The starting design is a 66-residue minibinder set against a nucleotidyltransferase family protein from Lactobacillales. Its short strand pairs with a target strand, and its two helices lie across a largely hydrophobic surface. All structures and binding changes here are a computational model's predictions, not observations.

Target sequence: MSALCHTLGSITQSVWNALFHQTPGYGISDVDIVYYDPDLSVAKEAATQEKIAQQLAGNQYTIDVKNEARVHLWYAQRFGKTITPYQSTEDAISTWPTTATALGVYIDENARLQAFAPYGLNDLFMGIVRPNKKLITAAVYQAKAHKWQQKWPDLTVVDW

Starting design: MILFFGFNKEGYYDLEDVLDEKIKKAKKKLKKIKGKDEDEIKELIKDVLDEYKEMLLKIKELFEKN

Predicted structure:
């Protein structure tokens, strides 16, 4: 059974808002939902996106839903690099751009909020932006870190 | 869609359990938040976690009915 993980910056940015005295929702436009389904059809991903967006209607965020099993099918066209297929949501999360944002959250069977954070939670709570050099390039990291530091000036950005 | 359960594995955290420790450590080490009320920061982050928990519960309910 694969976990549905909630991911990619929005929970990280929400924690930074609390730490650095910004209003809830500041700097956040998207909530990213990821899952892992070996059925690679675009139509099923689109239907899943629509169902989740409808279930969360009234939410102020744009809901983006991606099947992590499909990332290798479009990654090269977008980023110029071929990757091998991910084997799980955890596999995908381990490649995400920074140690603080390499984080997925889910609820367990006891309705408790769990996190998978392969590089730990310290950088998140310490406001440290540190590159995870698995896939992201130096130029993209530097642009991303610069943009975040404008929104959260108190972040500590680690050089590439 | 497949739901995954992971318990007591490396890299997994119960966010509700670790919050106090992480905020206390951050307050001691970060000059930029040193003078801020630890309980206020904790409550703001709890509200964030509750928001994500509510969202995830709605998604789980959607797929448990299908």

## Position 15

What does L15F do at the start of the binder's first helix? Predicted affinity is about the same, so Leu15 stays. Phe keeps the backbone hydrogen bond to target Leu113 and reaches Ile11, Val105 and Phe125, but binder Glu16 loses contacts. This greasy site seems to accept either side chain.

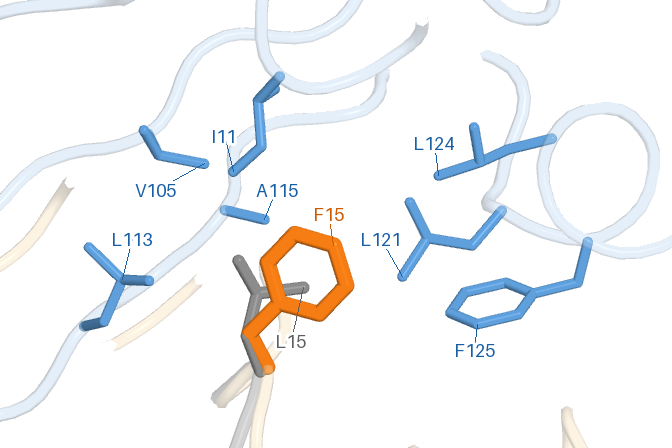
L15F near target Leu113, Ala115 and Phe125, with the old side chain gray, the new one orange and target residues blue. Here and below, any dashes link polar atoms that lie close in one sampled model; a bond that most other predictions lack is treated as absent in the text.

## Position 32

And K32S, in the loop between the binder's helices? Computed binding goes up, making this the best design so far. Lys rested against target Asp154, whereas Ser hydrogen-bonds to the Leu19 backbone and His21 and touches Phe20. A small polar residue probably lets the loops fit closely.

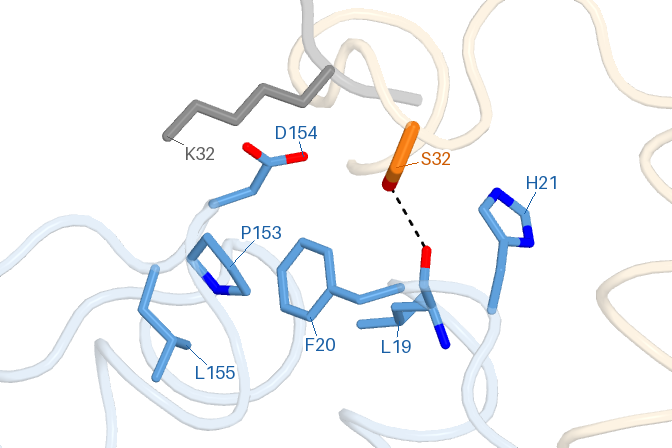
K32S with target Leu19, Phe20, His21 and Asp154.

## Positions 32 and 63

What about S32D together with F63M, near the end of the binder's second helix? The variant underperforms in silico, so both are dropped. Asp gives up serine's hydrogen bonds and only grazes target His21, while residue 63 shifts from target Ile52 to Thr48. Either could be responsible.

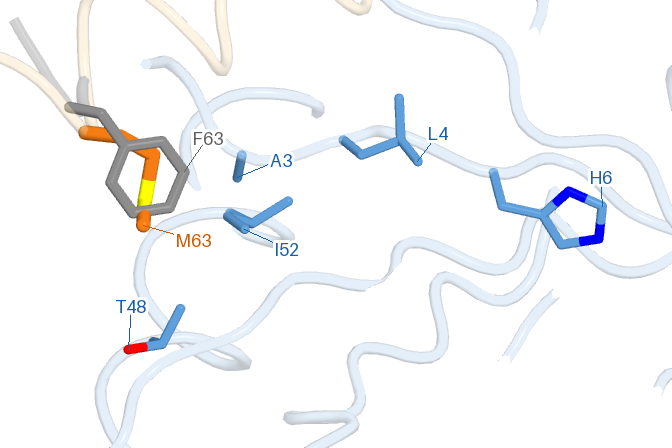
F63M with target Thr48 and Ile52.

## Position 12

How does Y12L fare in the binder's strand? Predicted affinity is lower, and Tyr12 stays. Tyr hydrogen-bonds to target Glu90 and lies against Tyr106 and Phe116; Leu retains only Phe116. The ring and hydroxyl probably suit this aromatic patch with its acidic edge, though binder Ser32 also loses its hydrogen bonds.

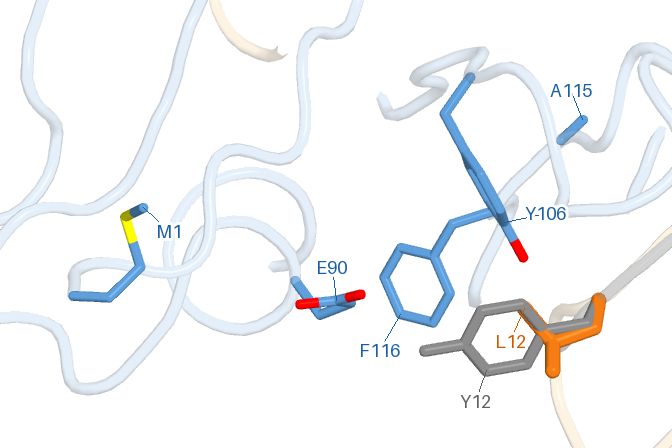
Y12L with target Glu90, Tyr106 and Phe116.

## Position 32 again

What happens with S32G in the binder's loop? Computed binding goes down, so Ser32 remains. Gly makes no lasting contact with the target. Smallness alone appears insufficient: serine's hydroxyl and more restrained backbone may both help.

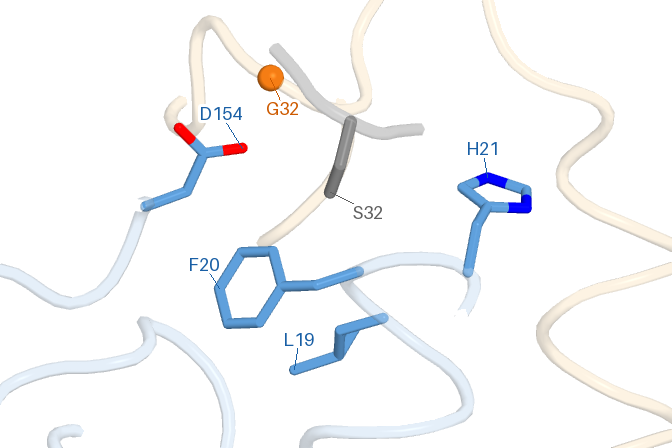
S32G with target Leu19, Phe20 and His21.

## Position 13

Where does Y13L, in the binder's strand, leave us? It underperforms in silico and is set aside. Leu keeps the backbone pairing with target Ala115 but no longer covers Ala117 and Gly120, and binder Gly11 loses its bond to Ala117. A broad ring probably lies better over such small residues.

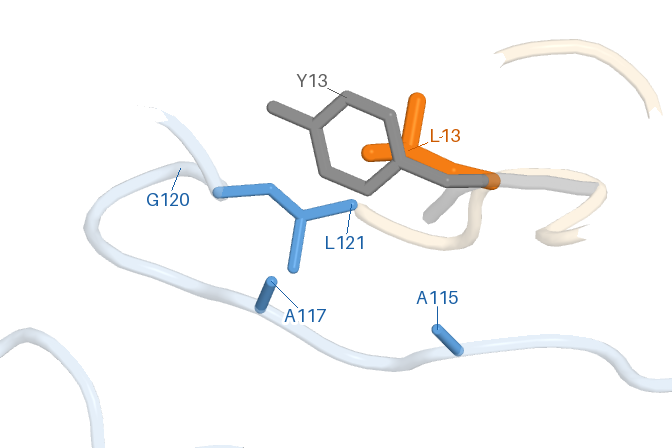
Y13L with target Ala115, Ala117, Gly120 and Leu121.

## Position 56

What is the effect of L56A in the binder's second helix? Predicted affinity hardly moves, and Leu56 is retained. Ala still touches target Ile107 but no longer Val105 or Tyr106, suggesting that those contacts add little.

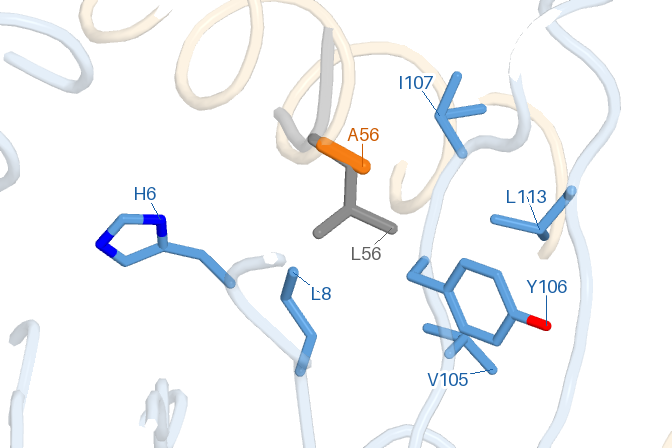
L56A with target Val105, Tyr106 and Ile107.

## Position 15 again

What does L15E do in the binder's first helix? Computed binding goes down sharply, and the change is discarded. Glu scarcely reaches target Leu113, the backbone bond disappears, and binder Asp14 loses its hold on target Arg112 and Gln114. A site that accepts Leu or Phe probably resists burying a charge.

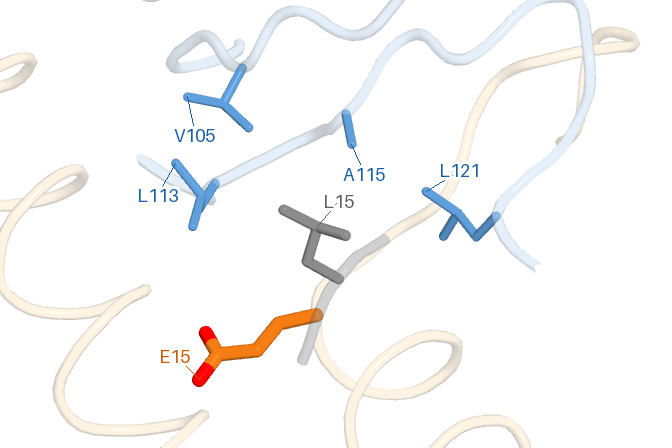
L15E with target Val105, Leu113, Ala115 and Leu121.

## Positions 11 and 52

Suppose G11V, just before the binder's strand, accompanies Y52W in its second helix? Predicted affinity is lower, so neither is kept. Val adds contact with target Phe116 and Pro118, while Trp loses tyrosine's hydrogen bonds to target Ser10 and Ser14. That loss is a plausible cause, but it is not isolated.

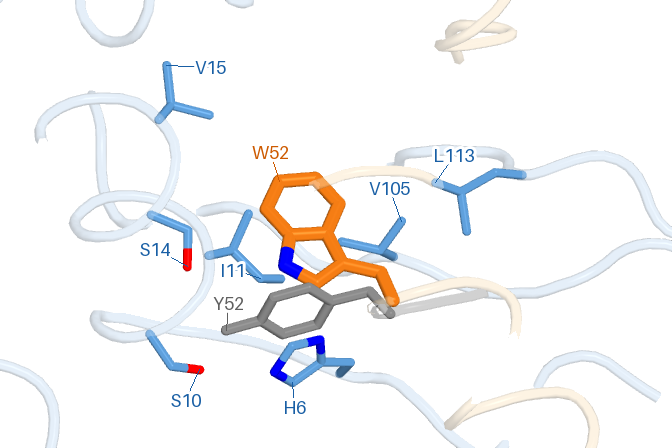
Y52W with target His6, Ser10, Ile11 and Ser14.

## Positions 52 and 56

How do Y52F and L56F fare together in the binder's second helix? The pair underperforms in silico and is dropped. Phe52 stays against target Ser10 and Ile11 but has no hydroxyl to offer the serines. Phe56 spreads onto target Cys5, His6, Thr7 and Leu113, so wider contact does not guarantee a better prediction.

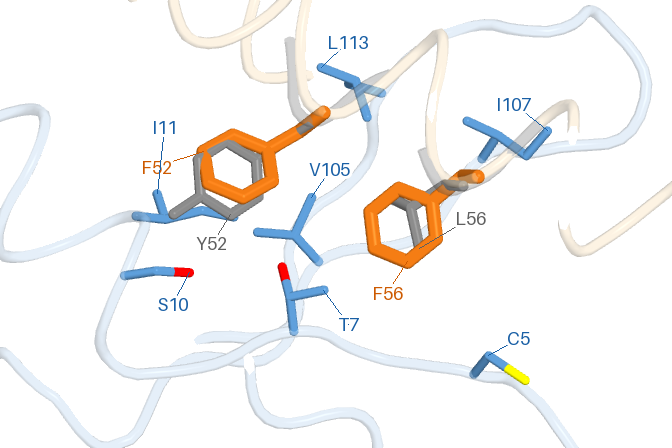
L56F and Y52F with target Thr7, Ser10, Ile11 and Ile107.

## Positions 14 and 25

What follows from D14T in the binder's strand plus K25W in its first helix? Computed binding goes down, and both are left behind. Thr keeps the hydrogen bond to target Gln114 but cannot form aspartate's salt bridge with Arg112. Trp adds contact with target Asn122, while binder Ser32 loses its hydrogen bonds. The cost cannot be assigned to one change.

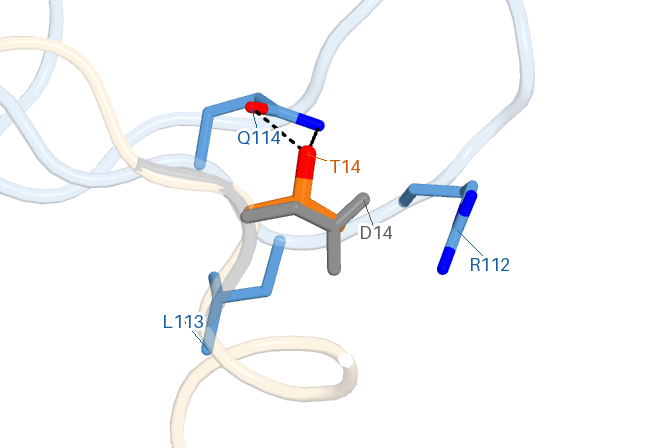
D14T with target Arg112 and Gln114.

## Positions 36 and 52

What if Y52F comes with K36P, in the binder's loop? Predicted affinity is lower, so neither carries forward. Pro touches target His21 as Lys did, and Phe again forfeits the bonds to target Ser10 and Ser14. The recurring loss implicates the hydroxyl, although Pro may also disturb the loop.

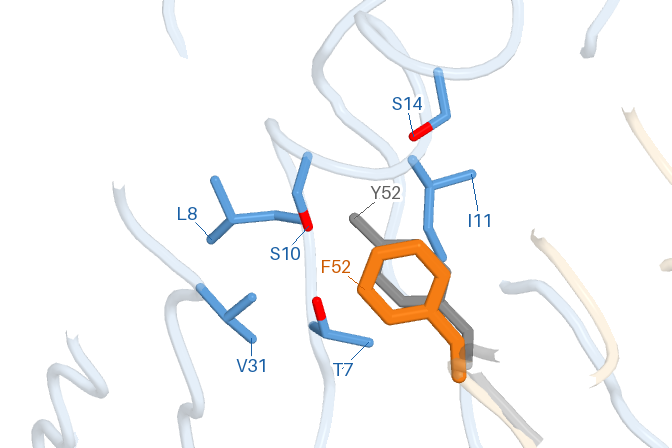
Y52F with target Ser10, Ile11, Ser14 and Val31.

## Positions 11 and 26

And G11M with A26M, in the binder's first helix? This variant underperforms in silico and is not kept. Met11 adds contact with target Phe116 and Pro118, and Met26 meets target Leu19 and Phe125. However, binder Leu30 leaves target Phe20 and Met126, and binder Glu16 loses its salt bridge with target Arg112. Bulk at either site may displace neighbors.

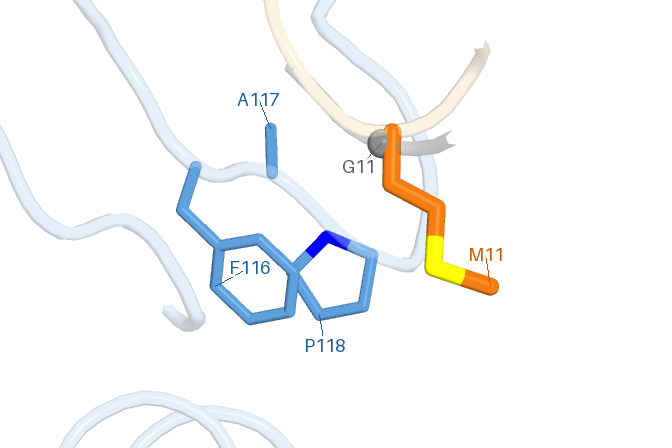
G11M with target Phe116, Ala117 and Pro118.

## Position 22

What does K22Y do in the binder's first helix? Computed binding is essentially level, and Lys22 stays. Tyr trades a hydrogen bond to target Asn122 for packing against Leu121, while still touching Phe125. The exchange appears roughly even.

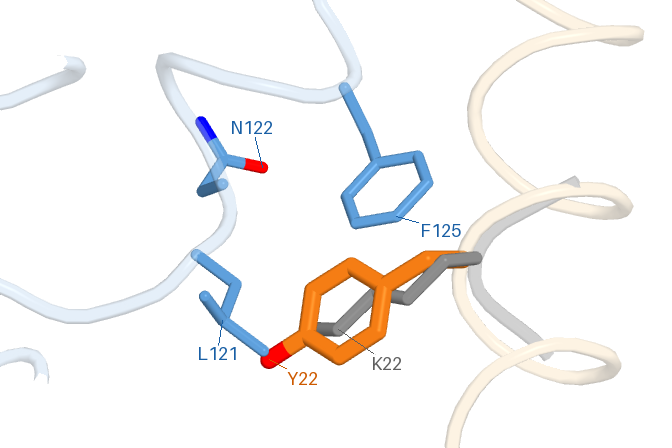
K22Y with target Leu121, Asn122 and Phe125.

## Positions 2 and 36

How about I2V near the binder's N-terminus, with K36Y in its loop? The pair outperforms in silico and becomes the best design so far. Neither Ile2 nor Val2 holds onto the target, and Tyr36 touches target His21 as Lys did. Elsewhere, binder Leu15 and Tyr52 gain packing while Glu16 loses its salt bridge. These contacts do not clearly explain the gain or show which change supplies it.

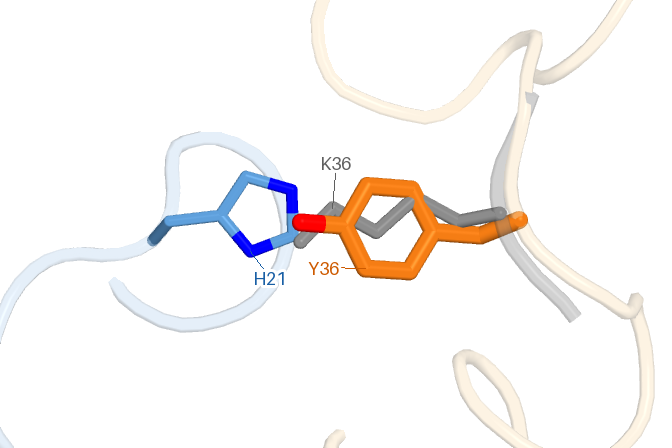
K36Y with target His21.

## Position 26

What does A26L do in the binder's first helix? Predicted affinity is lower, so Ala26 remains. Leu presses against target Phe125 and Met126, which Ala only brushes, but binder Lys29 and Leu30 lose contacts. Leu30 suffers similarly in the Met26 variant, suggesting that bulk here pushes the helix end away.

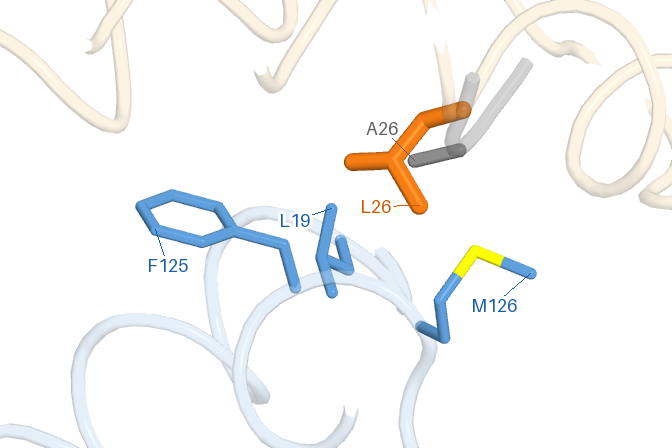
A26L with target Leu19, Phe125 and Met126.

## Position 62

What comes of L62A, late in the binder's second helix? It performs about equally in silico, and Leu62 stays. Ala loses target Ile52, still touches Lys51 and Gln55, and gains a backbone hydrogen bond to Lys51. The longer side chain seems dispensable.

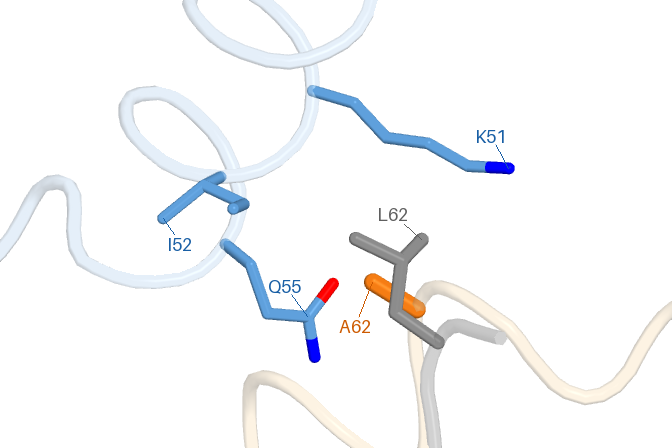
L62A with target Lys51, Ile52 and Gln55.

## Position 49

And L49F, in the binder's second helix? Computed binding is much the same, so Leu49 is kept. Both side chains rest on target Leu113, and the ring finds no new partner. Gains and losses elsewhere may cancel.

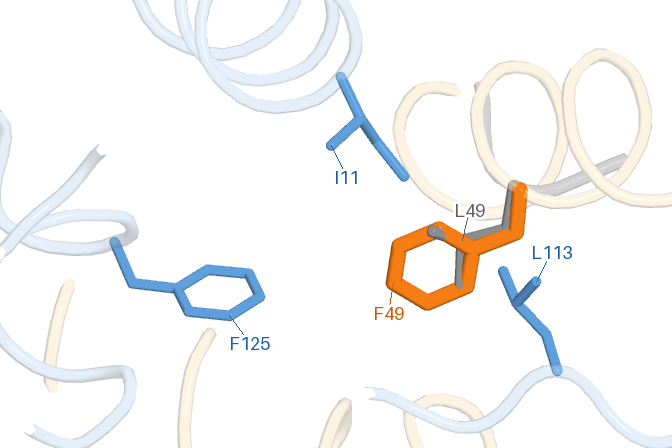
L49F with target Ile11, Leu113 and Phe125.

## The resulting design

The best design overall carries I2V, K32S and K36Y. It outperforms the starting design in silico, and its interface is predicted with confidence.

Final design: MVLFFGFNKEGYYDLEDVLDEKIKKAKKKLKSIKGYDEDEIKELIKDVLDEYKEMLLKIKELFEKN

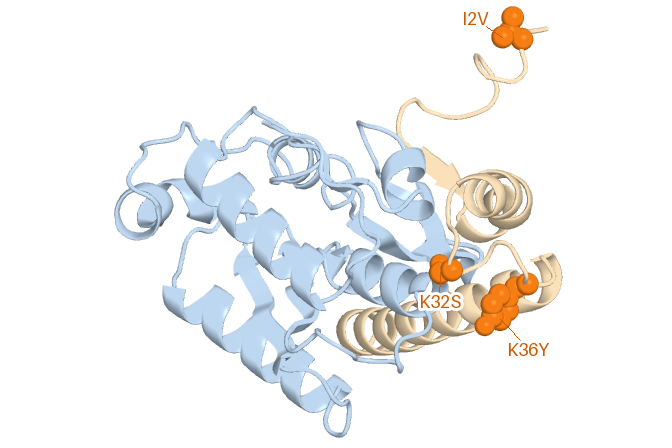
The whole final complex, with the target pale blue, the binder pale orange and side chains that differ from the start as orange spheres.

So what does this target want? The predictions favor a binder whose residues 11 to 15 pair with the target backbone from Leu113 to Ala117. Along that stretch, they favor Tyr12 reaching target Glu90, Tyr13 covering target Ala117 and Gly120, and a hydrophobic Leu or Phe at 15. They also favor Ser32 against the target's Leu19 to His21, and a small residue at 26.

Less certainly, because the changes come in pairs, they favor the binder's Gly11, Asp14 facing target Arg112, Tyr52 bonding to target Ser10 and Ser14, and Val2 with Tyr36. Binder positions 22, 49, 56 and 62 each tolerate the substitution tried there alone. The predictions argue against a charge at 15 above all, and also against losing the strand's tyrosines, glycine at 32 and extra bulk at 26.